# Side-chain replacements in a minibinder for a Cyclobacteriaceae response regulator

The target is a response regulator from a Cyclobacteriaceae bacterium.

Target sequence: MSKVLLVDDEEDICILLSQILAKEGFETTYVLNLEDARERLSTERYDSAFIDLNLPDGIGSQLIPLIKEKDSDTKVIVISAFDSGLAKASKEGADYLIKKPFSRSIVLSALNDLDLR

Starting binder sequence: QPTLEEALAALRRDPEPFRAALRAKGFDADLSDEELAELFVRLWEKGAARVVAASPDDPRAVVFRLGDDVFELRPAQ

Folding the sequences together gives this model.
């Protein structure tokens, strides 16, 4: 059973992504800020993570080194409205980049491209 | 204040205001009408979509808040 961490301060987006991913058979957990994401990552391994860059307590790309140190096989998908944030996340080791606006089909394409479904 | 059943019936009658609210949040809502209804139920149950006012332009319409965005649903006549 594949586990996914969702990190986004907009809970409605987390609920939406959780619905999309649950229909694909993923077990999802979501957190709304950087601090709670760090806590989850300290106690659990995930197969993938969807991360928004703009969090109330910092830049979400800060999680990439922590995730990769814990398990270099974990796939990191970054979602952002800004090209500059996506470019930085790519340099920091993100495996996939999604620019807003996104859709259900874009999420499914990311899963296919990463061999997660 | 509408019940979930009344809100859901209004949503099923005209889902476009909800789709527009999702687009404003950066999601191009390529969900079916059934998937939208499921999402609305989950948002309602989590308190992420909540009633904030009656519409000033139509006393039968209800304004919902979804994060920083709002949308209206019209109950049955």
């Amino acid at each position: 059973m594949s586990k996914v961490l969702l990190v986004d301060d907009e809970e409605d987006i987390c609920i939406l992504l959780s619905q999309i991913l649950a229909k694909e058979g993923f077990e999802t957990t979501y957190v709304l800020n950087l601090e709670d994401a760090r806590e989850r990552l300290s106690t659990e391994r995930y197969d993938s993570a969807f991360i928004d860059l703009n969090l109330p307590d910092g830049i979400g790309s800060q999680l990439i080194p922590l995730i990769k140190e814990k398990d270099s096989d974990t796939k990191v998908i970054v979602i952002s409205a800004f090209d500059s944030g996506l470019a930085k996340a790519s340099k920091e080791g993100a495996d996939y980049l999604i620019k807003k606006p996104f859709s259900r089909s874009i999420v499914l394409s990311a899963l296919n491209d990463l061999d997660l479904r | 204040q509408p019940t979930l059943e009344e809100a859901l019936a209004a949503l099923r009658r005209d889902p476009e205001p909800f789709r527009a609210a999702l687009r404003a949040k950066g999601f191009d809502a390529d969900l079916s009408d059934e998937e939208l209804a499921e999402l609305f139920v989950r948002l309602w149950e989590k308190g992420a979509a909540r009633v904030v006012a009656a519409s000033p332009d139509d006393p039968r319409a209800v304004v919902f808040r979804l994060g920083d965005d709002v949308f209206e649903l019209r109950p049955a006549q």

All structures and binding outcomes here are computed predictions, and none comes from an experiment.

## 1. L66Q

L66Q makes the design a much poorer predicted binder than the parent sequence (the best design so far, here the starting one). L66, on the binder's second strand, rests against target D12, whereas the glutamine variant has no reliable docked position. A nonpolar side chain may be needed here to support the binder's fold or its fit beside D12.

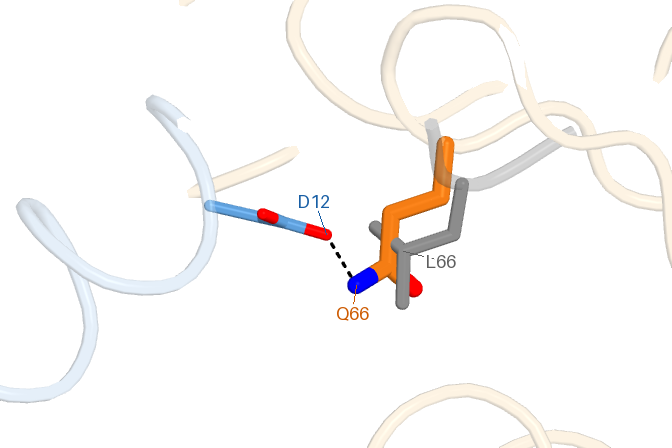
L66Q near target D12, with the old side chain in gray, the new one in orange and target residues in blue. These views use one predicted model apiece and draw its polar contacts as dashes; only those that persist from model to model count as bonds in the text.

## 2. E38K

Relative to the parent sequence, E38K makes the predicted interaction far weaker. E38, in the binder's third helix, lies against target Q19 and forms a salt bridge with target K23. The variant cannot be placed with confidence, plausibly because lysine turns that attraction into repulsion.

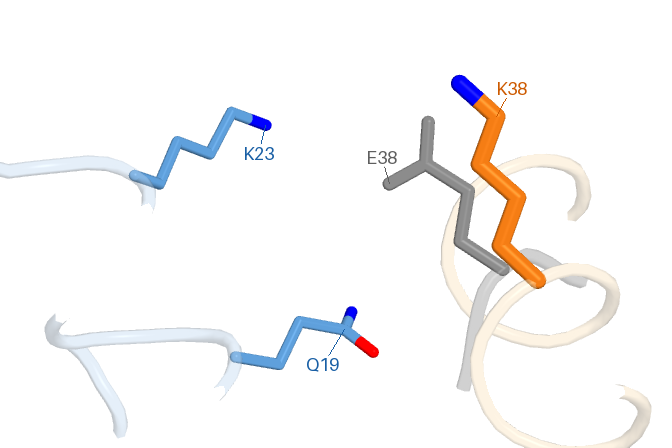
E38K with target Q19 and K23.

## 3. A48V

The binder bearing A48V outperforms the parent sequence in the predictions. Alanine in this binder loop only grazes target I15, while valine packs against target E11, D12 and I15. Its two extra methyl groups probably fill space at the edge of the interface. A48V is carried forward.

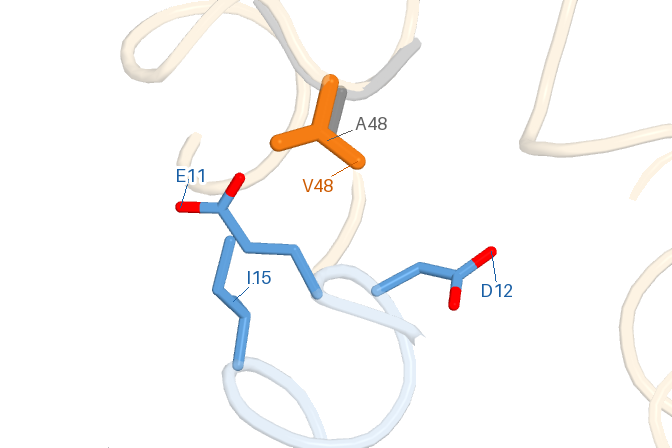
A48V with target E11, D12 and I15.

## 4. D28E

With D28E, modelled binding moves upward from that of the parent sequence. Both residues at this binder loop position make a backbone-to-backbone hydrogen bond with target F102, but glutamate also lies against target P101, F102 and S103. Since the charge is unchanged, the benefit likely comes from longer reach. D28E is kept.

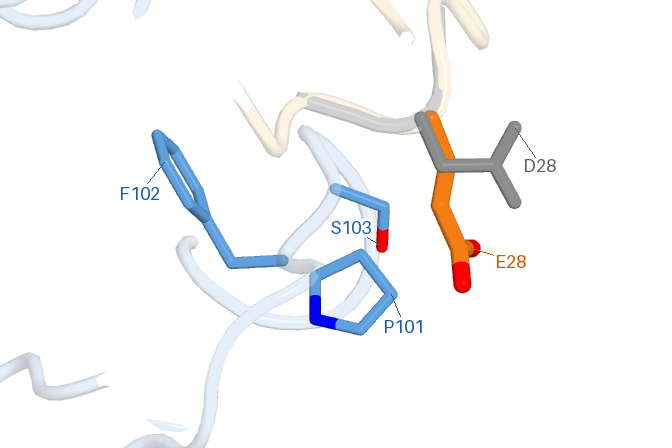
D28E with target P101, F102 and S103.

## 5. F27L + D30E + L31F + L43F

F27L + D30E + L31F + L43F appears to hurt predicted binding severely. In the parent sequence, loop residue F27 nestles among target L16, I20, F102, S103 and R104; leucine reaches only I13 and L16. Binder D30 hydrogen-bonds to the target's R104 backbone and to S105, whereas glutamate merely brushes R104. Binder position 31 shifts from target R104 to L16 and I20, and position 43 keeps its partners, target D12 and I15.

The binder also loses the backbone bond from G26 to target F102 and the salt bridge from K25 to target E10. The loop seems to have slipped, though no single replacement can be blamed.

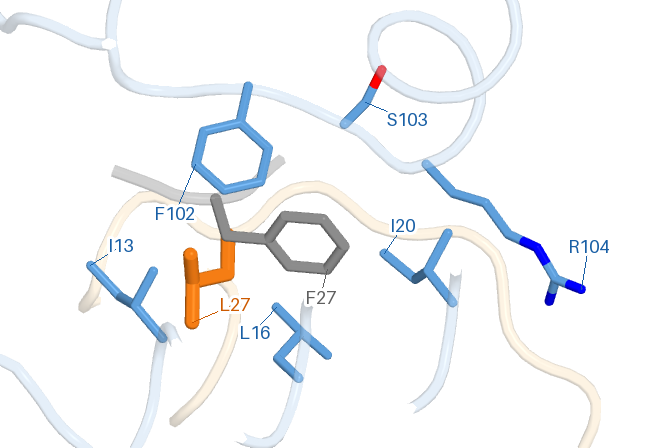
F27L with target I13, L16, I20, F102, S103 and R104.

## 6. A61G

A61G gives a predicted binder about equivalent to the parent sequence. Neither alanine nor glycine in this binder loop makes lasting contact with the target, so the methyl group seems dispensable. The parent sequence stays as it is.

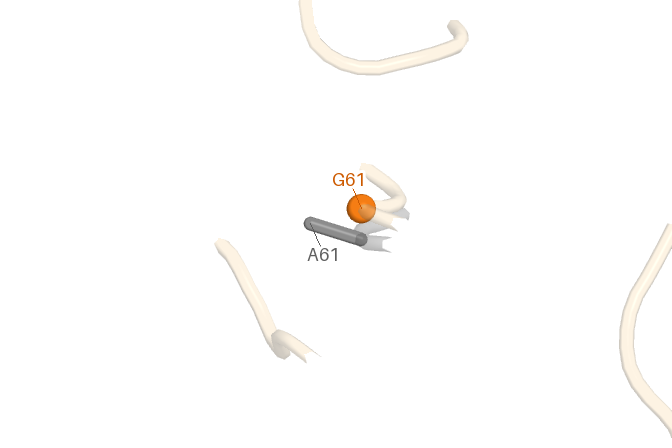
A61G, with no target residue near enough to draw.

## 7. K25R + V63P + D68S

Relative to the parent sequence, K25R + V63P + D68S strengthens the predicted interaction. Only position 25, in the binder's second helix, touches the target. Arginine preserves lysine's salt bridges with target E10 and D12, although the packing against D12 and I13 is absent in this structure. Its broad, charged tip may suit the acidic pair, but V63P in the second strand or D68S in a loop could also contribute indirectly. All three are carried forward.

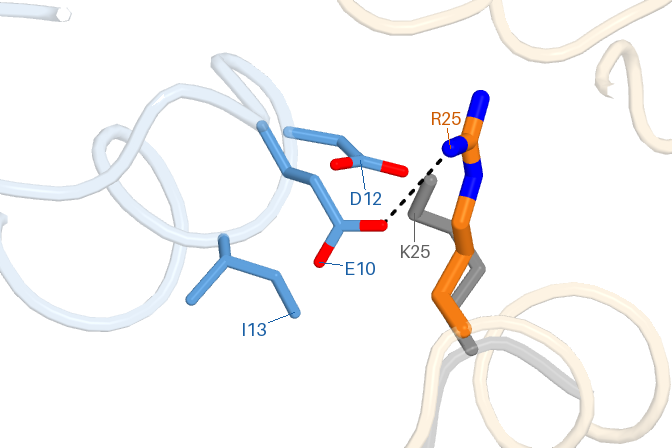
K25R with target E10, D12 and I13.

## 8. D30A + E38R + Q77L

The binder bearing D30A + E38R + Q77L falls far short of the parent sequence in predicted binding, and its placement is uncertain. Alanine cannot make the side-chain hydrogen bonds that binder D30 offers target R104 and S105. Arginine at 38, like lysine earlier, replaces the partner of target K23 with a like charge. Either could be costly, while the binder's terminal Q77 has no regular contact to lose.

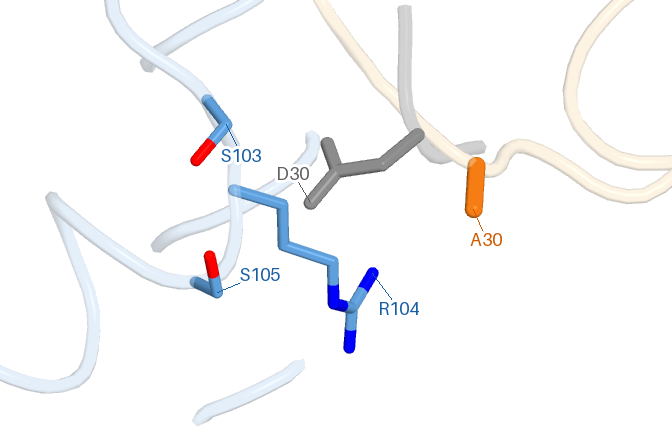
D30A with target S103, R104 and S105.

## 9. F27R + E28N + L31Y

After F27R + E28N + L31Y, modelled binding drops far below that of the parent sequence. No dependable complex emerges, so the new contacts are unknown. Within one binder loop, a charge replaces the ring beside target L16 and I20, a shorter side chain replaces the glutamate against target S103, and a bulkier one replaces the leucine against target R104. Their effects cannot be separated.

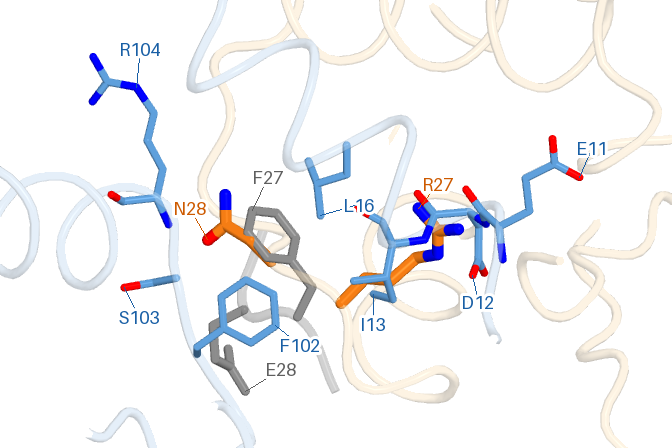
F27R and E28N, with the variant overlaid on the earlier design's pose, near target E11, D12, I13, L16, F102, S103 and R104.

## 10. L31F

L31F on its own seems to hurt predicted binding. Phenylalanine keeps leucine's contact with target R104 and adds one with target I20, while binder D30 gains a backbone hydrogen bond to R104. These gains do not explain the decline, although the ring may fit awkwardly in the loop. More contacts need not mean a better design.

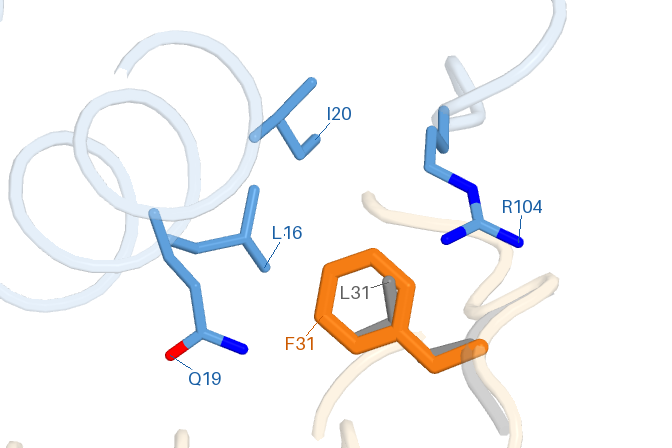
L31F with target L16, Q19, I20 and R104.

## 11. F27W

F27W makes the design a far poorer predicted binder than the parent sequence. Tryptophan touches the same target residues as phenylalanine (L16, I20, F102, S103 and R104), and binder L31 now reaches target L16. The contacts give no clear reason for the loss. One inference is that the site fits phenylalanine too closely to accept a larger ring comfortably.

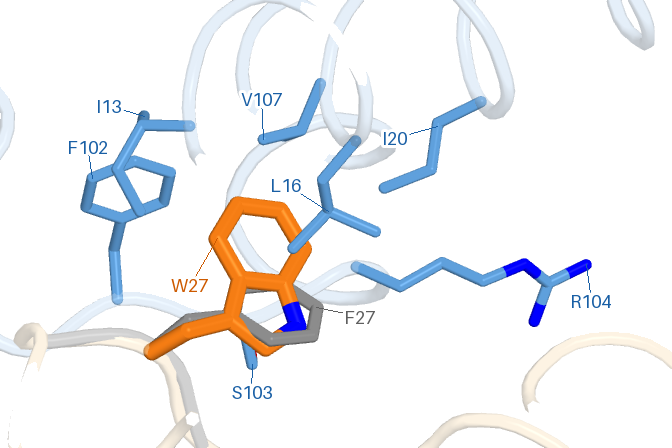
F27W with target I13, L16, I20, F102, S103, R104 and V107.

## 12. L73H

Relative to the parent sequence, L73H makes the computed interaction much weaker. L73, on the binder's third strand, only skims target D12, and histidine makes no persistent contact. So small a change at the interface hardly accounts for the result; leucine may instead help hold the binder's own structure together.

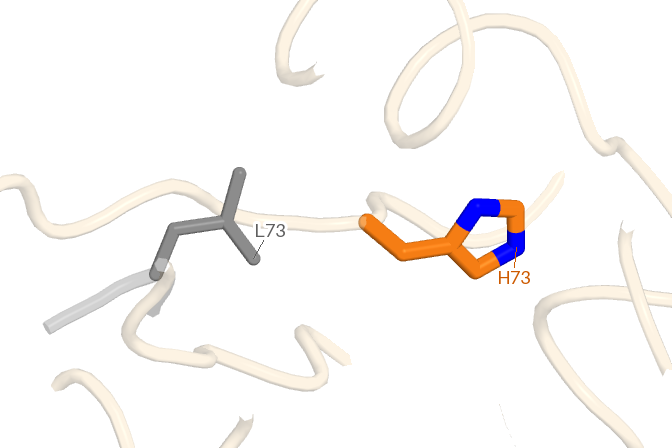
L73H, with the old binder overlaid on the new pose and no target residue near enough to draw.

## 13. R42K + L43G + K46R + V48N

The binder bearing R42K + L43G + K46R + V48N is predicted to underperform the parent sequence by a wide margin, and it finds no convincing position on the target. In the parent sequence, R42, L43 and K46 of the third helix all cover target I15. Binder R42 also hydrogen-bonds to target Q19, and V48 lies against target E11 and D12.

The lysine and arginine swaps preserve charge, but glycine removes a side chain and tends to loosen helices, and asparagine makes position 48 polar. Lost nonpolar packing is a plausible combined cause.

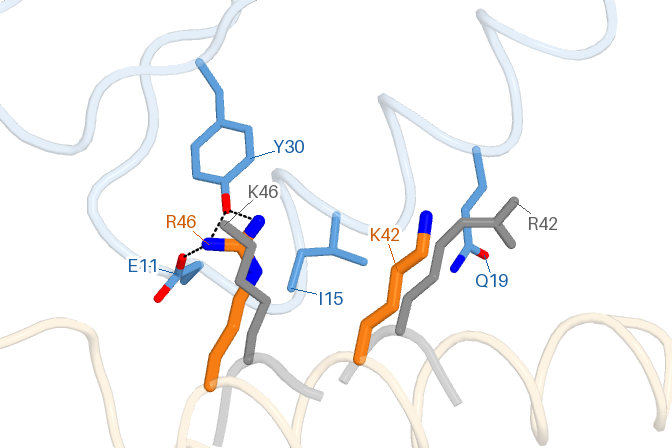
K46R and R42K with target E11, I15, Q19 and Y30.

## 14. F27R + L73F + A76P

With F27R + L73F + A76P, modelled binding moves sharply downward from the parent sequence. Arginine at 27 forms salt bridges with target E10 and D12 and touches I13 and L16, abandoning I20 and the F102 to R104 stretch. The hydrogen bonds from binder G26 to target F102 and from binder D30 to the target's S105 side chain disappear.

Binder F73 sits more firmly against target D12, while P76 loosens the contact that alanine makes with target D9. The new salt bridges apparently cannot make up for the combined losses.

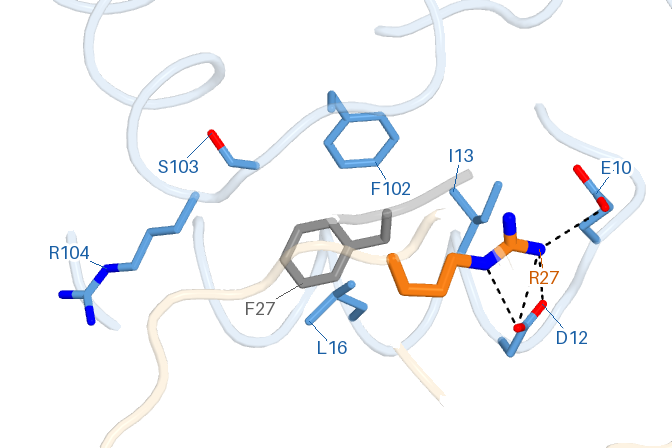
F27R with target E10, D12, I13, L16, F102, S103 and R104.

## 15. R25K + R42N + L43R + R74N

R25K + R42N + L43R + R74N appears very damaging to predicted binding, leaving the complex poorly defined. Lysine at 25 pairs with target E10 and D12 in earlier designs, so it is an unlikely sole cause. R42N shortens the side chain spanning target I15 and Q19, L43R puts a charge beside nonpolar I15, and R74N removes a binder loop's salt bridge with target E11. Any of these could contribute.

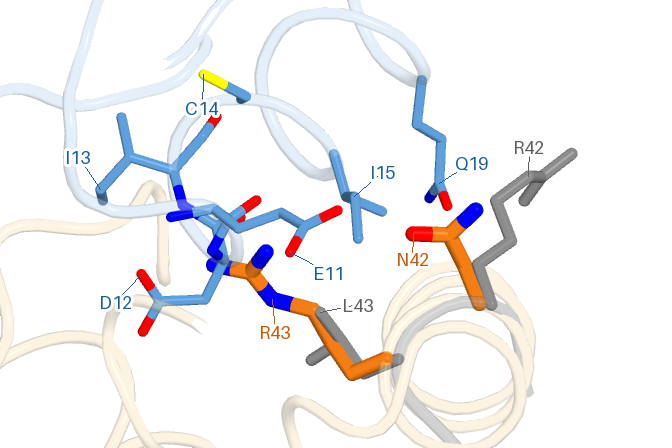
L43R and R42N, with the variant overlaid on the earlier design's pose, near target E11, D12, I13, C14, I15 and Q19.

## 16. Q1L + D57E + D69T + V70R

Q1L + D57E + D69T + V70R makes the design a better predicted binder than the parent sequence. Positions 1 and 57 lie in binder loops, and 69 and 70 in its third strand. None touches the target consistently before or after, so contacts do not explain the gain. The added positive charge might suit the acidic target surface, or the fold might be steadier. All four replacements are kept.

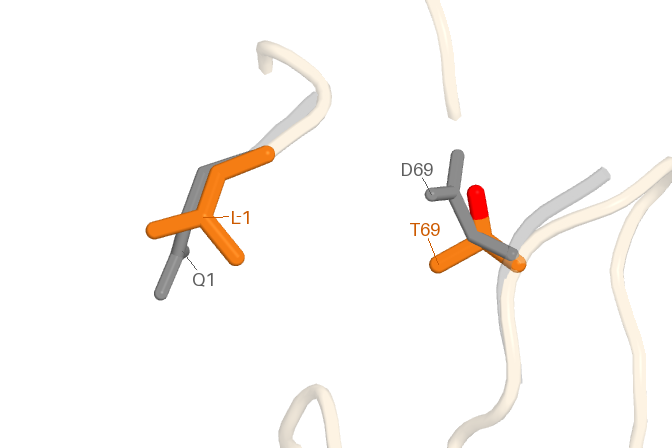
Q1L and D69T, with no target residue near enough to draw.

## 17. F27N

Relative to the parent sequence, F27N greatly weakens the predicted interaction. Asparagine hydrogen-bonds to target D12 and touches I13 and L16, but leaves I20 and the F102 to R104 stretch. Binder G26 loses its bond to target F102, and binder D30 its bond to the target's S105 backbone. This resembles the variants containing leucine or arginine here, suggesting that the phenyl ring seats the whole loop.

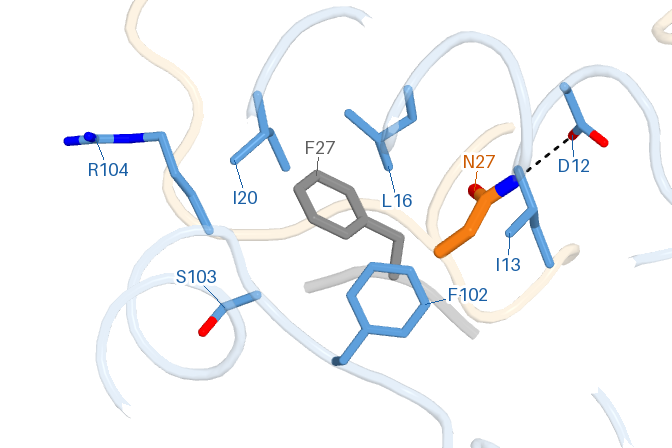
F27N with target D12, I13, L16, I20, F102, S103 and R104.

## 18. R25Y

The binder bearing R25Y trails the parent sequence badly in the predictions. Binder R25 lies against target E10 and D12 and forms salt bridges with both, whereas the tyrosine variant has no trustworthy placement. Because lysine and arginine both support these bridges, the missing positive charge is the likely problem.

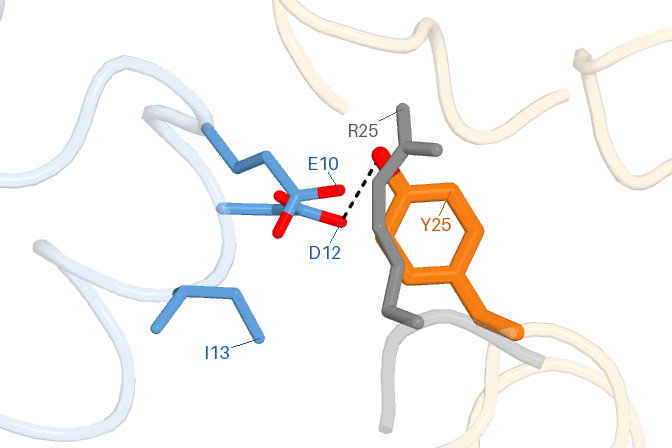
R25Y with target E10, D12 and I13.

## What this target wants from a binder

The best design is variant 16, which carries Q1L + K25R + D28E + A48V + D57E + V63P + D68S + D69T + V70R. Its predicted binding is far better than the starting binder's, and its interface is modelled with confidence.

Final binder sequence: LPTLEEALAALRRDPEPFRAALRARGFEADLSDEELAELFVRLWEKGVARVVAASPEDPRAVPFRLGSTRFELRPAQ

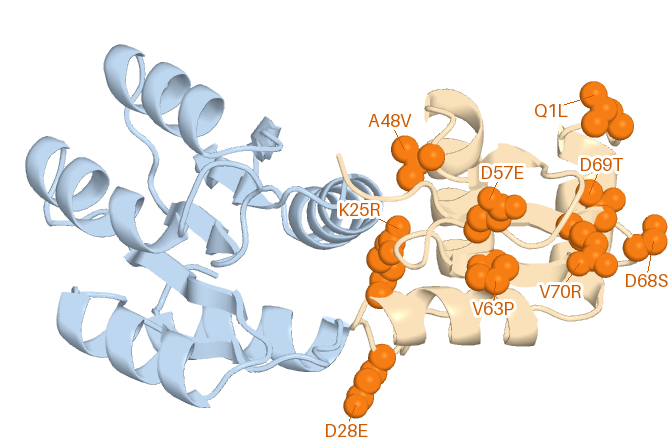
The final complex, with the target in pale blue, the binder in pale orange and side chains that differ from the start as orange spheres.

The predictions favor phenylalanine at binder position 27, set between target L16 and I20 and the F102 to R104 stretch. Around it, binder G26 and E28 bond to the target's F102 backbone, and D30 bonds to target R104 and S105. Glutamate is preferred to aspartate at 28, and leucine to phenylalanine at 31.

They also favor complementary charges: a positive residue at binder position 25 facing target E10 and D12, and a negative one at 38 facing target K23. The best design retains R74 opposite target E11 and covers target I15 with L39, R42, L43 and K46, though these are never tested singly. Valine at 48 extends the packing toward target E11 and D12.

The predictions argue against larger, smaller or polar substitutes for binder F27, a positive charge at 38, tyrosine at 25, and polar replacements for L66 or L73, even though those leucines touch the target only modestly.